The starting design is a nanobody directed at the NinB protein, sitting against a largely helical patch with all three of its CDR loops.

Starting nanobody: QVQLVETGGGLVQAGGSLRLSCAASGNIFGIYLMGWFRQAPGKQRELVAAIKRNGRTNYADSVKGRFTISRDNTKGSVYLQMNSLKPEDTAVYYCAAGSLLNDPGIFNYWGRGTQVTVSS

NinB target: MKRWRITQDNLPNLIEKLSQLNFSKKWEVTITESKDKRSVDQNDRLWALYKSIGDHVGYTPDQVHDIMGYKFLRKQKVINNKTVEVVRSTTNLSIKEMTEYQENIELWAGQLGWSWNYDER

Co-folded model of the target and the binder:
Amino acid sequence: MKRWRITQDNLPNLIEKLSQLNFSKKWEVTITESKDKRSVDQNDRLWALYKSIGDHVGYTPDQVHDIMGYKFLRKQKVINNKTVEVVRSTTNLSIKEMTEYQENIELWAGQLGWSWNYDER
Amino acid sequence: QVQLVETGGGLVQAGGSLRLSCAASGNIFGIYLMGWFRQAPGKQRELVAAIKRNGRTNYADSVKGRFTISRDNTKGSVYLQMNSLKPEDTAVYYCAAGSLLNDPGIFNYWGRGTQVTVSS
């Protein structure tokens, strides 16, 4: 599978390459919005952290995600003149906020005997 | 808000068996630690058995080999199988639970208790 990062500057070259395909064959093209690589790397680390903690405490990564968000990503918001509590989406965290979130999770998990080097001996 | 309801208590002859059940209801999200405590008249409440969501167990020395704690994470239930019961096991038995949403390693929620009476 070939991947192209499409830009305004390279679009004419991509069009020319596509025009040169052998159309006696059937082709498929998938176009998706590109994401920031650093955000992807932090997100991958976060889900590895969730899985590692989940194995330790007996929850799935998705369940750990919900627990950690409730513990560390709650904020108060005023809606219709009432203060309500909402949980921030991890997709809306800055790079710095994501770093702090993961560090808070690791510190808390250590209180349960968790570490990255946890093993079941 | 978590509510714990114990069932299965009652009167039993020494040497007999009982099975206690505890159902958790309400927002059970994050419950990690569940267990059983007991309190005999004039005595302090003591831990009988505890079980973590990953299945690890801990027992009081006085009940090892006779009592077995288990849990059903899908139902949010915890059970205590009590075999070879002795008159000194007579007590009110309390279900307790701790949540990852609170301080780690402590029991935050308590049931009302169920009476277990072991006659000689």

Every structure and binding effect described here is computed rather than measured. Residues are numbered sequentially along each chain, without an antibody numbering scheme.

In CDR1, Phe29 rests on target Asp66 and Ile67, the Ile31 backbone hydrogen-bonds to target Tyr59, and Tyr32 lies against target Val57. In CDR2, Arg53 lies along target Gly58 and Tyr59, hydrogen-bonding to both, while Asn54 bonds to the backbone of target His56. In CDR3, Leu100 nestles among target Val57, Tyr59, Ile67 and Trp108, with its backbone bonded to target Lys71. Its neighbour Leu101 meets target Tyr70, and binder Pro104 leans on target Trp108 and Leu112.

Each step makes substitutions in the template, the best nanobody so far, which at first is this design.

What happens to binding if we go with Ile31Asn + Arg53Trp?

Result: Predicted binding gets weaker. Both original residues hydrogen-bond to target Tyr59, and the variant has no reliable placement on NinB. Tryptophan cannot reproduce arginine's hydrogen bonding, but either substitution could be responsible.

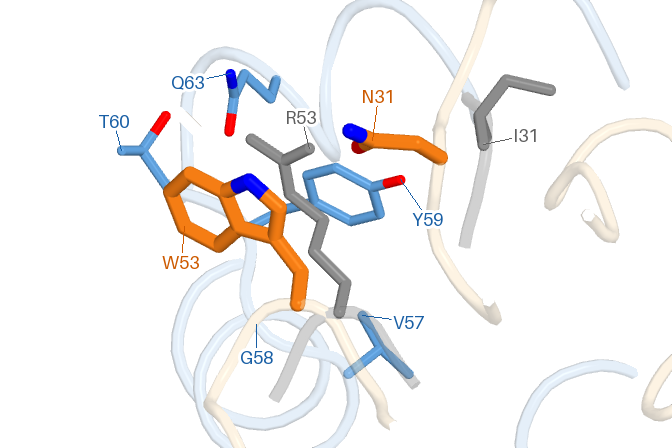
Ile31Asn + Arg53Trp beside target Gly58, Tyr59 and Gln63, with old side chains gray, new ones orange and target residues blue. Dashes in these pictures mark polar contacts in a single prediction; the text goes by what most predictions agree on, which may be fewer bonds.

Is the interaction with the target likely to be reinforced by Phe29Glu?

Result: No, it is predicted to be undermined. The model cannot place this variant with confidence. A negative charge plausibly suits neither of the ring's former target partners, acidic Asp66 and nonpolar Ile67.

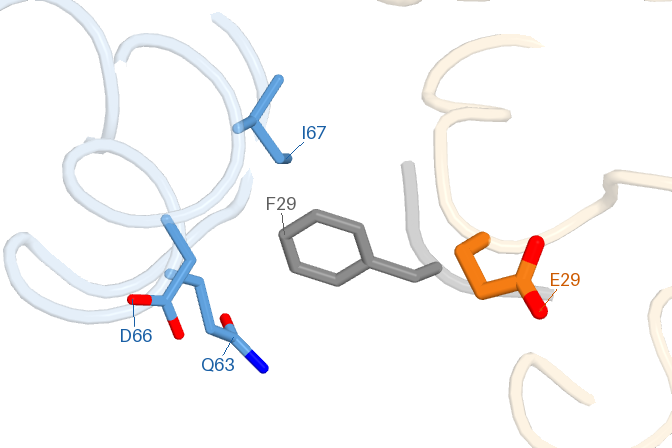
Phe29Glu with target Gln63, Asp66 and Ile67.

Briefly, what does Arg56Lys + Leu101Tyr do to binding?

Result: It improves predicted binding, and both substitutions enter the template. In CDR2, Arg56 has no steady contact, and its replacement only grazes target Glu120. In CDR3, Tyr101 keeps leucine's contact with target Tyr70 and also reaches target Ile67. The broader ring may help, though this step does not separate the two changes.

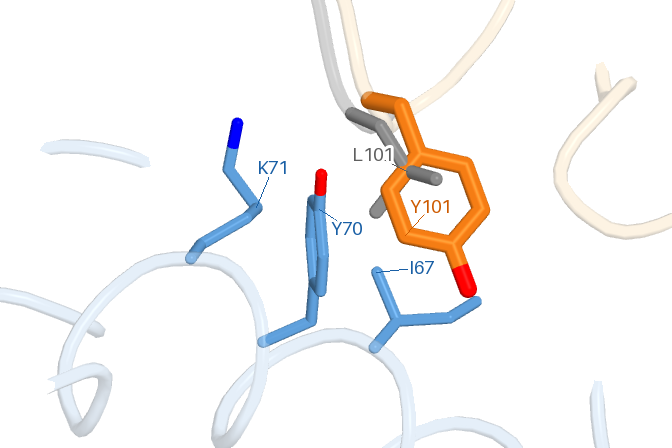
Leu101Tyr with target Ile67, Tyr70 and Lys71.

Does Tyr101Thr compromise binding?

Result: Yes, predicted binding is severely compromised. No dependable pose emerges. Threonine is probably too short to span target Ile67 and Tyr70 as the tyrosine ring does.

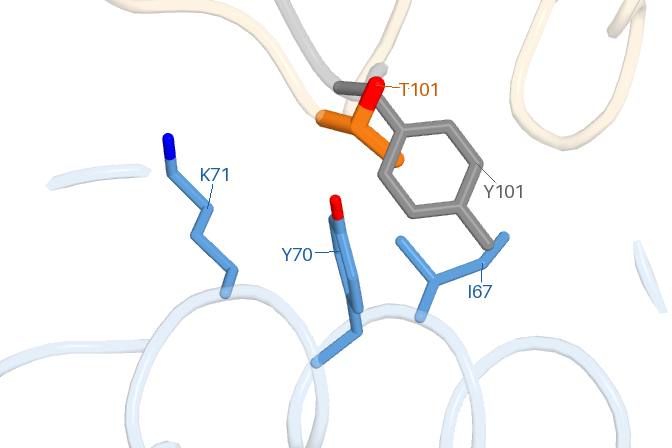
Tyr101Thr with target Ile67, Tyr70 and Lys71.

What happens to binding with Asn102Asp + Gly105Tyr?

Result: It gets much weaker in the prediction. In the template's CDR3, Asn102 only brushes target Lys71, and Gly105 only brushes target Leu112. The variant's placement is uncertain, and such light contacts do not explain the loss. Added charge or bulk may disturb the loop.

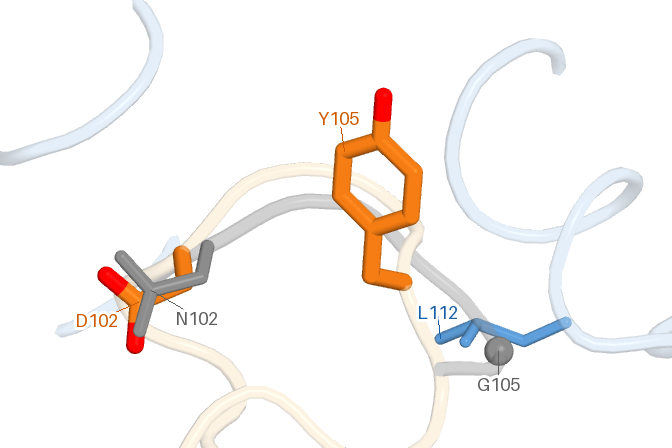
Asn102Asp + Gly105Tyr laid onto the template's pose, near target Leu112.

Is Arg53Leu likely to reinforce the interaction?

Result: No, it is expected to undermine it. Leucine still lies against target Gly58 and Tyr59, but its side chain cannot make arginine's hydrogen bond to the Gly58 backbone. This suggests that the CDR2 position contributes through polar contact as well as packing.

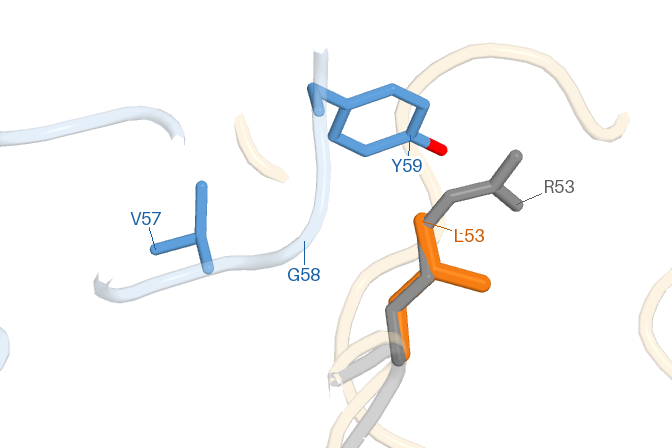
Arg53Leu with target Val57, Gly58 and Tyr59.

In short, how does Ile28Thr + Asn54Gly affect binding?

Result: It impairs modelled binding. Position 28 in CDR1 skims target Tyr59 with either residue. In CDR2, the template's Asn54 hydrogen-bonds to the backbones of target Asp55 and His56, whereas glycine holds no steady contact. Those lost bonds are a plausible cause, although the two substitutions are not separated here.

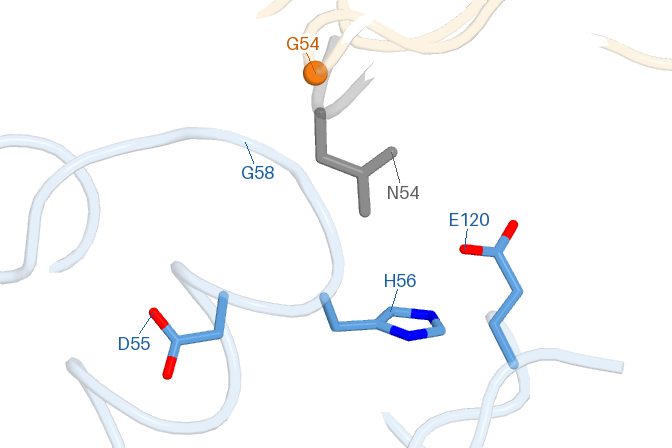
Asn54Gly with target Asp55, His56 and Gly58.

Does Phe29Ser compromise binding?

Result: Yes, computed binding is compromised. In the current template, Phe29 covers target Tyr59, Gln63 and Ile67, while the serine variant yields no trustworthy pose. Both a charged and a small neutral replacement fare worse, which points to the value of the ring's nonpolar surface.

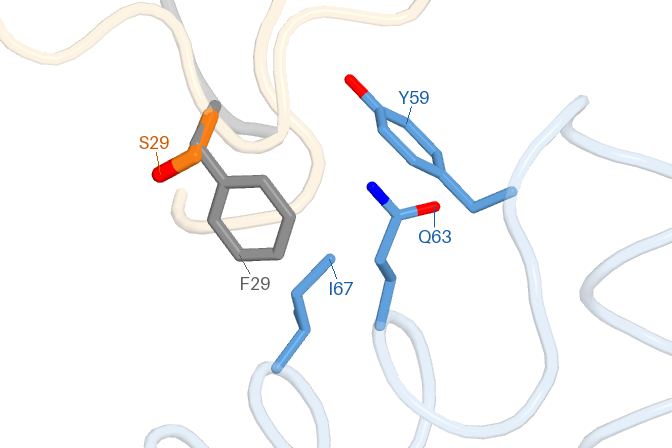
Phe29Ser with target Tyr59, Gln63 and Ile67.

What happens to binding if we choose Leu100Phe?

Result: Predicted binding gets far weaker. Leu100 occupies the hollow formed by target Val57, Tyr59, Ile67 and Trp108, and the variant cannot be placed reliably. Since phenylalanine is also hydrophobic, the likely problem is fitting a larger, flat ring where a branched chain sits.

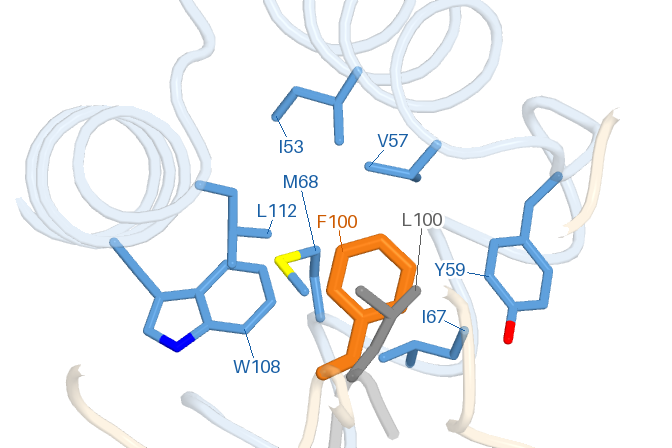
Leu100Phe among target Val57, Tyr59, Ile67 and Trp108.

Is the interaction likely to be reinforced by Asn54Ser?

Result: No, the model has it undermined. Asparagine's bonds to the backbones of target Asp55 and His56 disappear, with no lasting contact in their place. Serine can form hydrogen bonds but, like glycine, apparently lacks the reach.

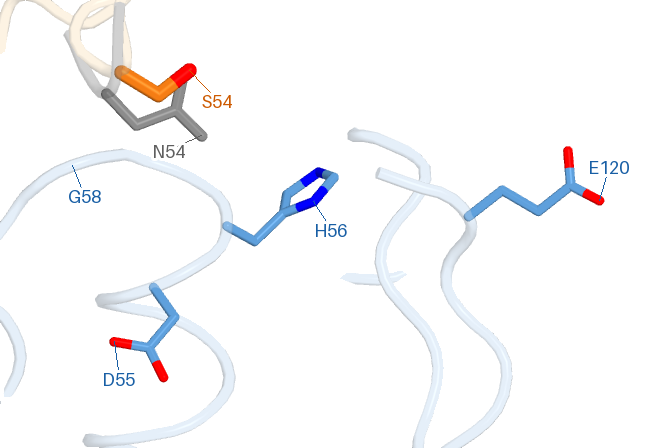
Asn54Ser with target Asp55, His56 and Gly58.

Briefly, what does Tyr32His + Pro104Leu mean for binding?

Result: It impairs predicted binding. The template's Tyr32 presses on target Val57 and Leu112, while the smaller histidine merely skims these and target Tyr59. In CDR3, Pro104 rests on target Gln111 and Leu112, but leucine finds no steady partner. Both sites lose packing, so neither can take the blame alone.

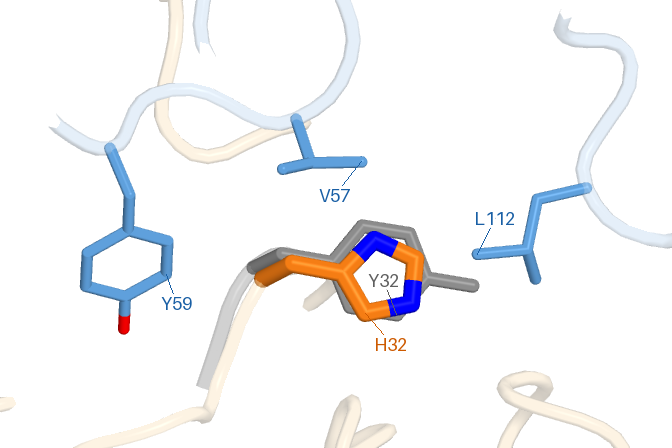
Tyr32His with target Val57, Tyr59 and Leu112.

Does Tyr32Trp compromise binding?

Result: It doesn't; it strengthens predicted binding, and Trp32 joins the template. Tryptophan meets the same target residues, Val57 and Leu112, and its larger ring may cover them more fully. The gain comes even though binder Asn54 loses its bond to target His56 and binder Pro104 loses its packing against target Leu112.

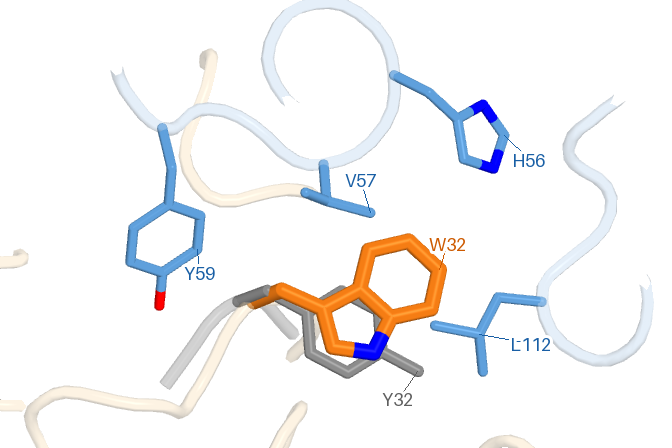
Tyr32Trp with target Val57, Tyr59 and Leu112.

What happens to binding if we go with Trp32Asp?

Result: Computed binding gets much weaker, and no convincing pose is found. A short, charged side chain probably cannot replace the broad ring against the nonpolar target residues Val57 and Leu112.

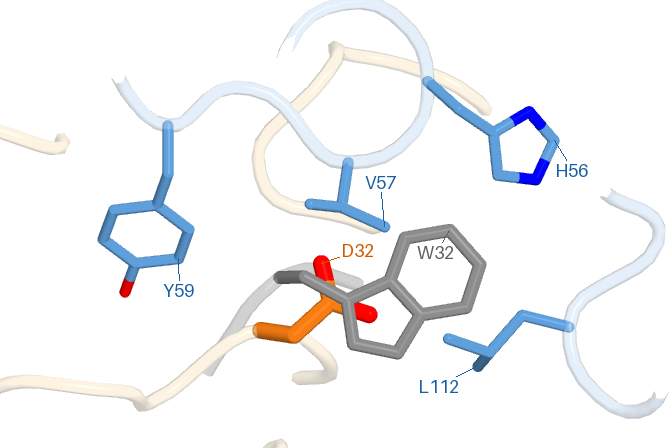
Trp32Asp with target Val57, Tyr59 and Leu112.

Is Gly30Asn likely to reinforce the interaction?

Result: No, it is predicted to undermine it badly. In the template's CDR1, the Gly30 backbone hydrogen-bonds to target Tyr59, while the variant's position is unresolved. Glycine may permit a close approach or a backbone turn that a side chain hinders.

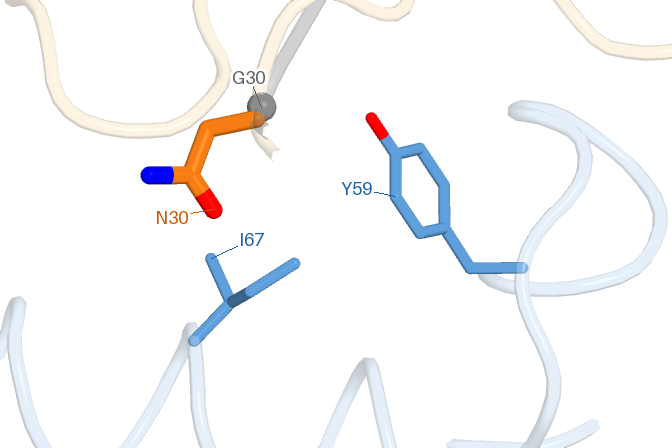
Gly30Asn with target Tyr59 and Ile67.

In short, how does Asn102Leu affect binding?

Result: It greatly improves predicted binding, and Leu102 enters the template. The backbone hydrogen bond at this CDR3 position switches from target Trp108 to target Lys71. Binder Asp103 now bonds to target Trp108, and binder Asn54 regains the backbone of target His56. None of these bonds uses the leucine side chain, so it may act by settling the loop into a better arrangement.

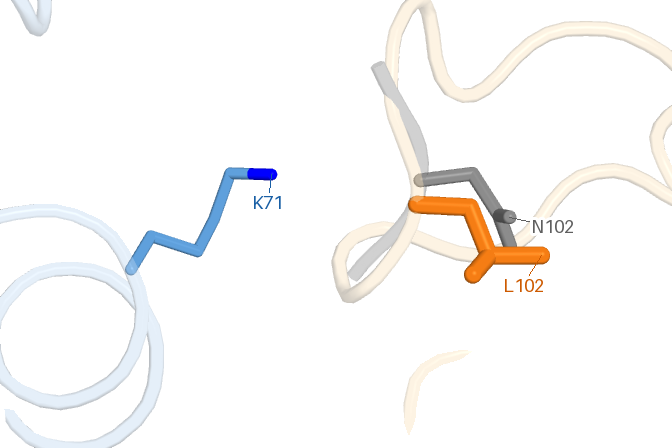
Asn102Leu with target Lys71.

Does Gly30Ile + Tyr101Leu compromise binding?

Result: Yes, modelled binding is heavily compromised. Binder Ile30 loses glycine's backbone bond to target Tyr59 and hardly reaches that residue. Binder Leu101 keeps target Tyr70 and adds a backbone bond to target Lys71, but gives up target Ile67.

Elsewhere, binder Phe29 and Trp32 gain contacts with target Tyr59, and binder Asn54 trades its bond to target His56 for packing against target Gly58. The new contacts evidently do not compensate, and both substitutions may contribute to the loss.

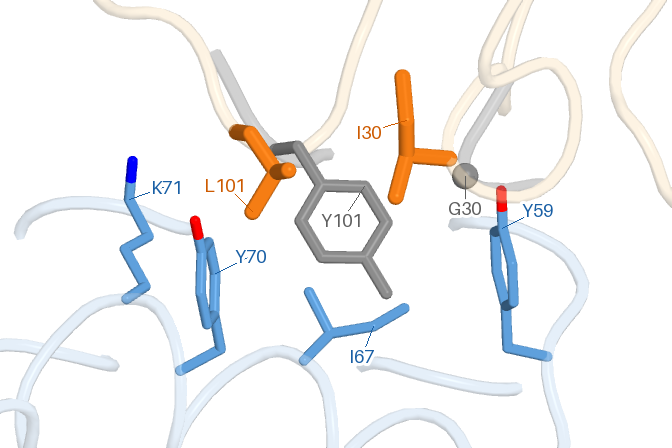
Gly30Ile + Tyr101Leu with target Tyr59, Ile67, Tyr70 and Lys71.

The best design overall carries Tyr32Trp + Arg56Lys + Leu101Tyr + Asn102Leu. It is predicted to bind far better than the starting nanobody, with a confidently modelled interface.

Final nanobody: QVQLVETGGGLVQAGGSLRLSCAASGNIFGIWLMGWFRQAPGKQRELVAAIKRNGKTNYADSVKGRFTISRDNTKGSVYLQMNSLKPEDTAVYYCAAGSLYLDPGIFNYWGRGTQVTVSS

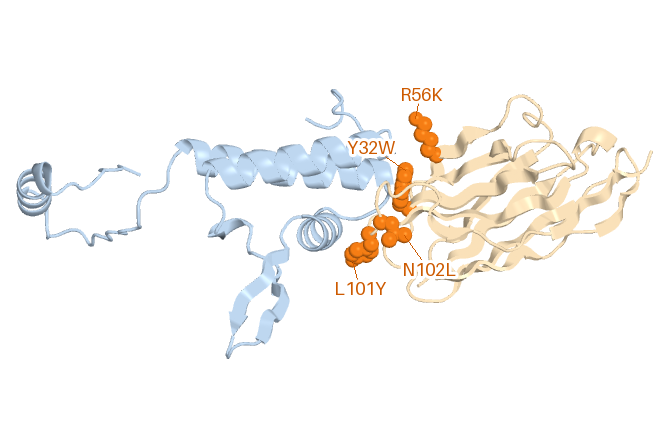
The final complex, with the target pale blue, the binder pale orange and the side chains that differ from the start as orange spheres.

Against NinB, the predictions favor a binder that covers the nonpolar patch with well-fitted side chains. Aromatic rings suit three binder positions: Phe29 over target Tyr59, Gln63 and Ile67, Trp32 over target Val57 and Leu112, and Tyr101 over target Ile67 and Tyr70. Leucine is preferred at binder position 100, in the hollow beside target Trp108, and at 102, where it accompanies CDR3 hydrogen bonds to target Lys71 and Trp108.

Around that patch, the predictions favor polar side chains long enough to reach the target backbone, as binder Arg53 and Asn54 do, and glycine at binder position 30, next to target Tyr59. They argue against small or acidic replacements for the aromatic rings, a ring at binder position 100, added bulk at 30, and shorter side chains at 53 or 54.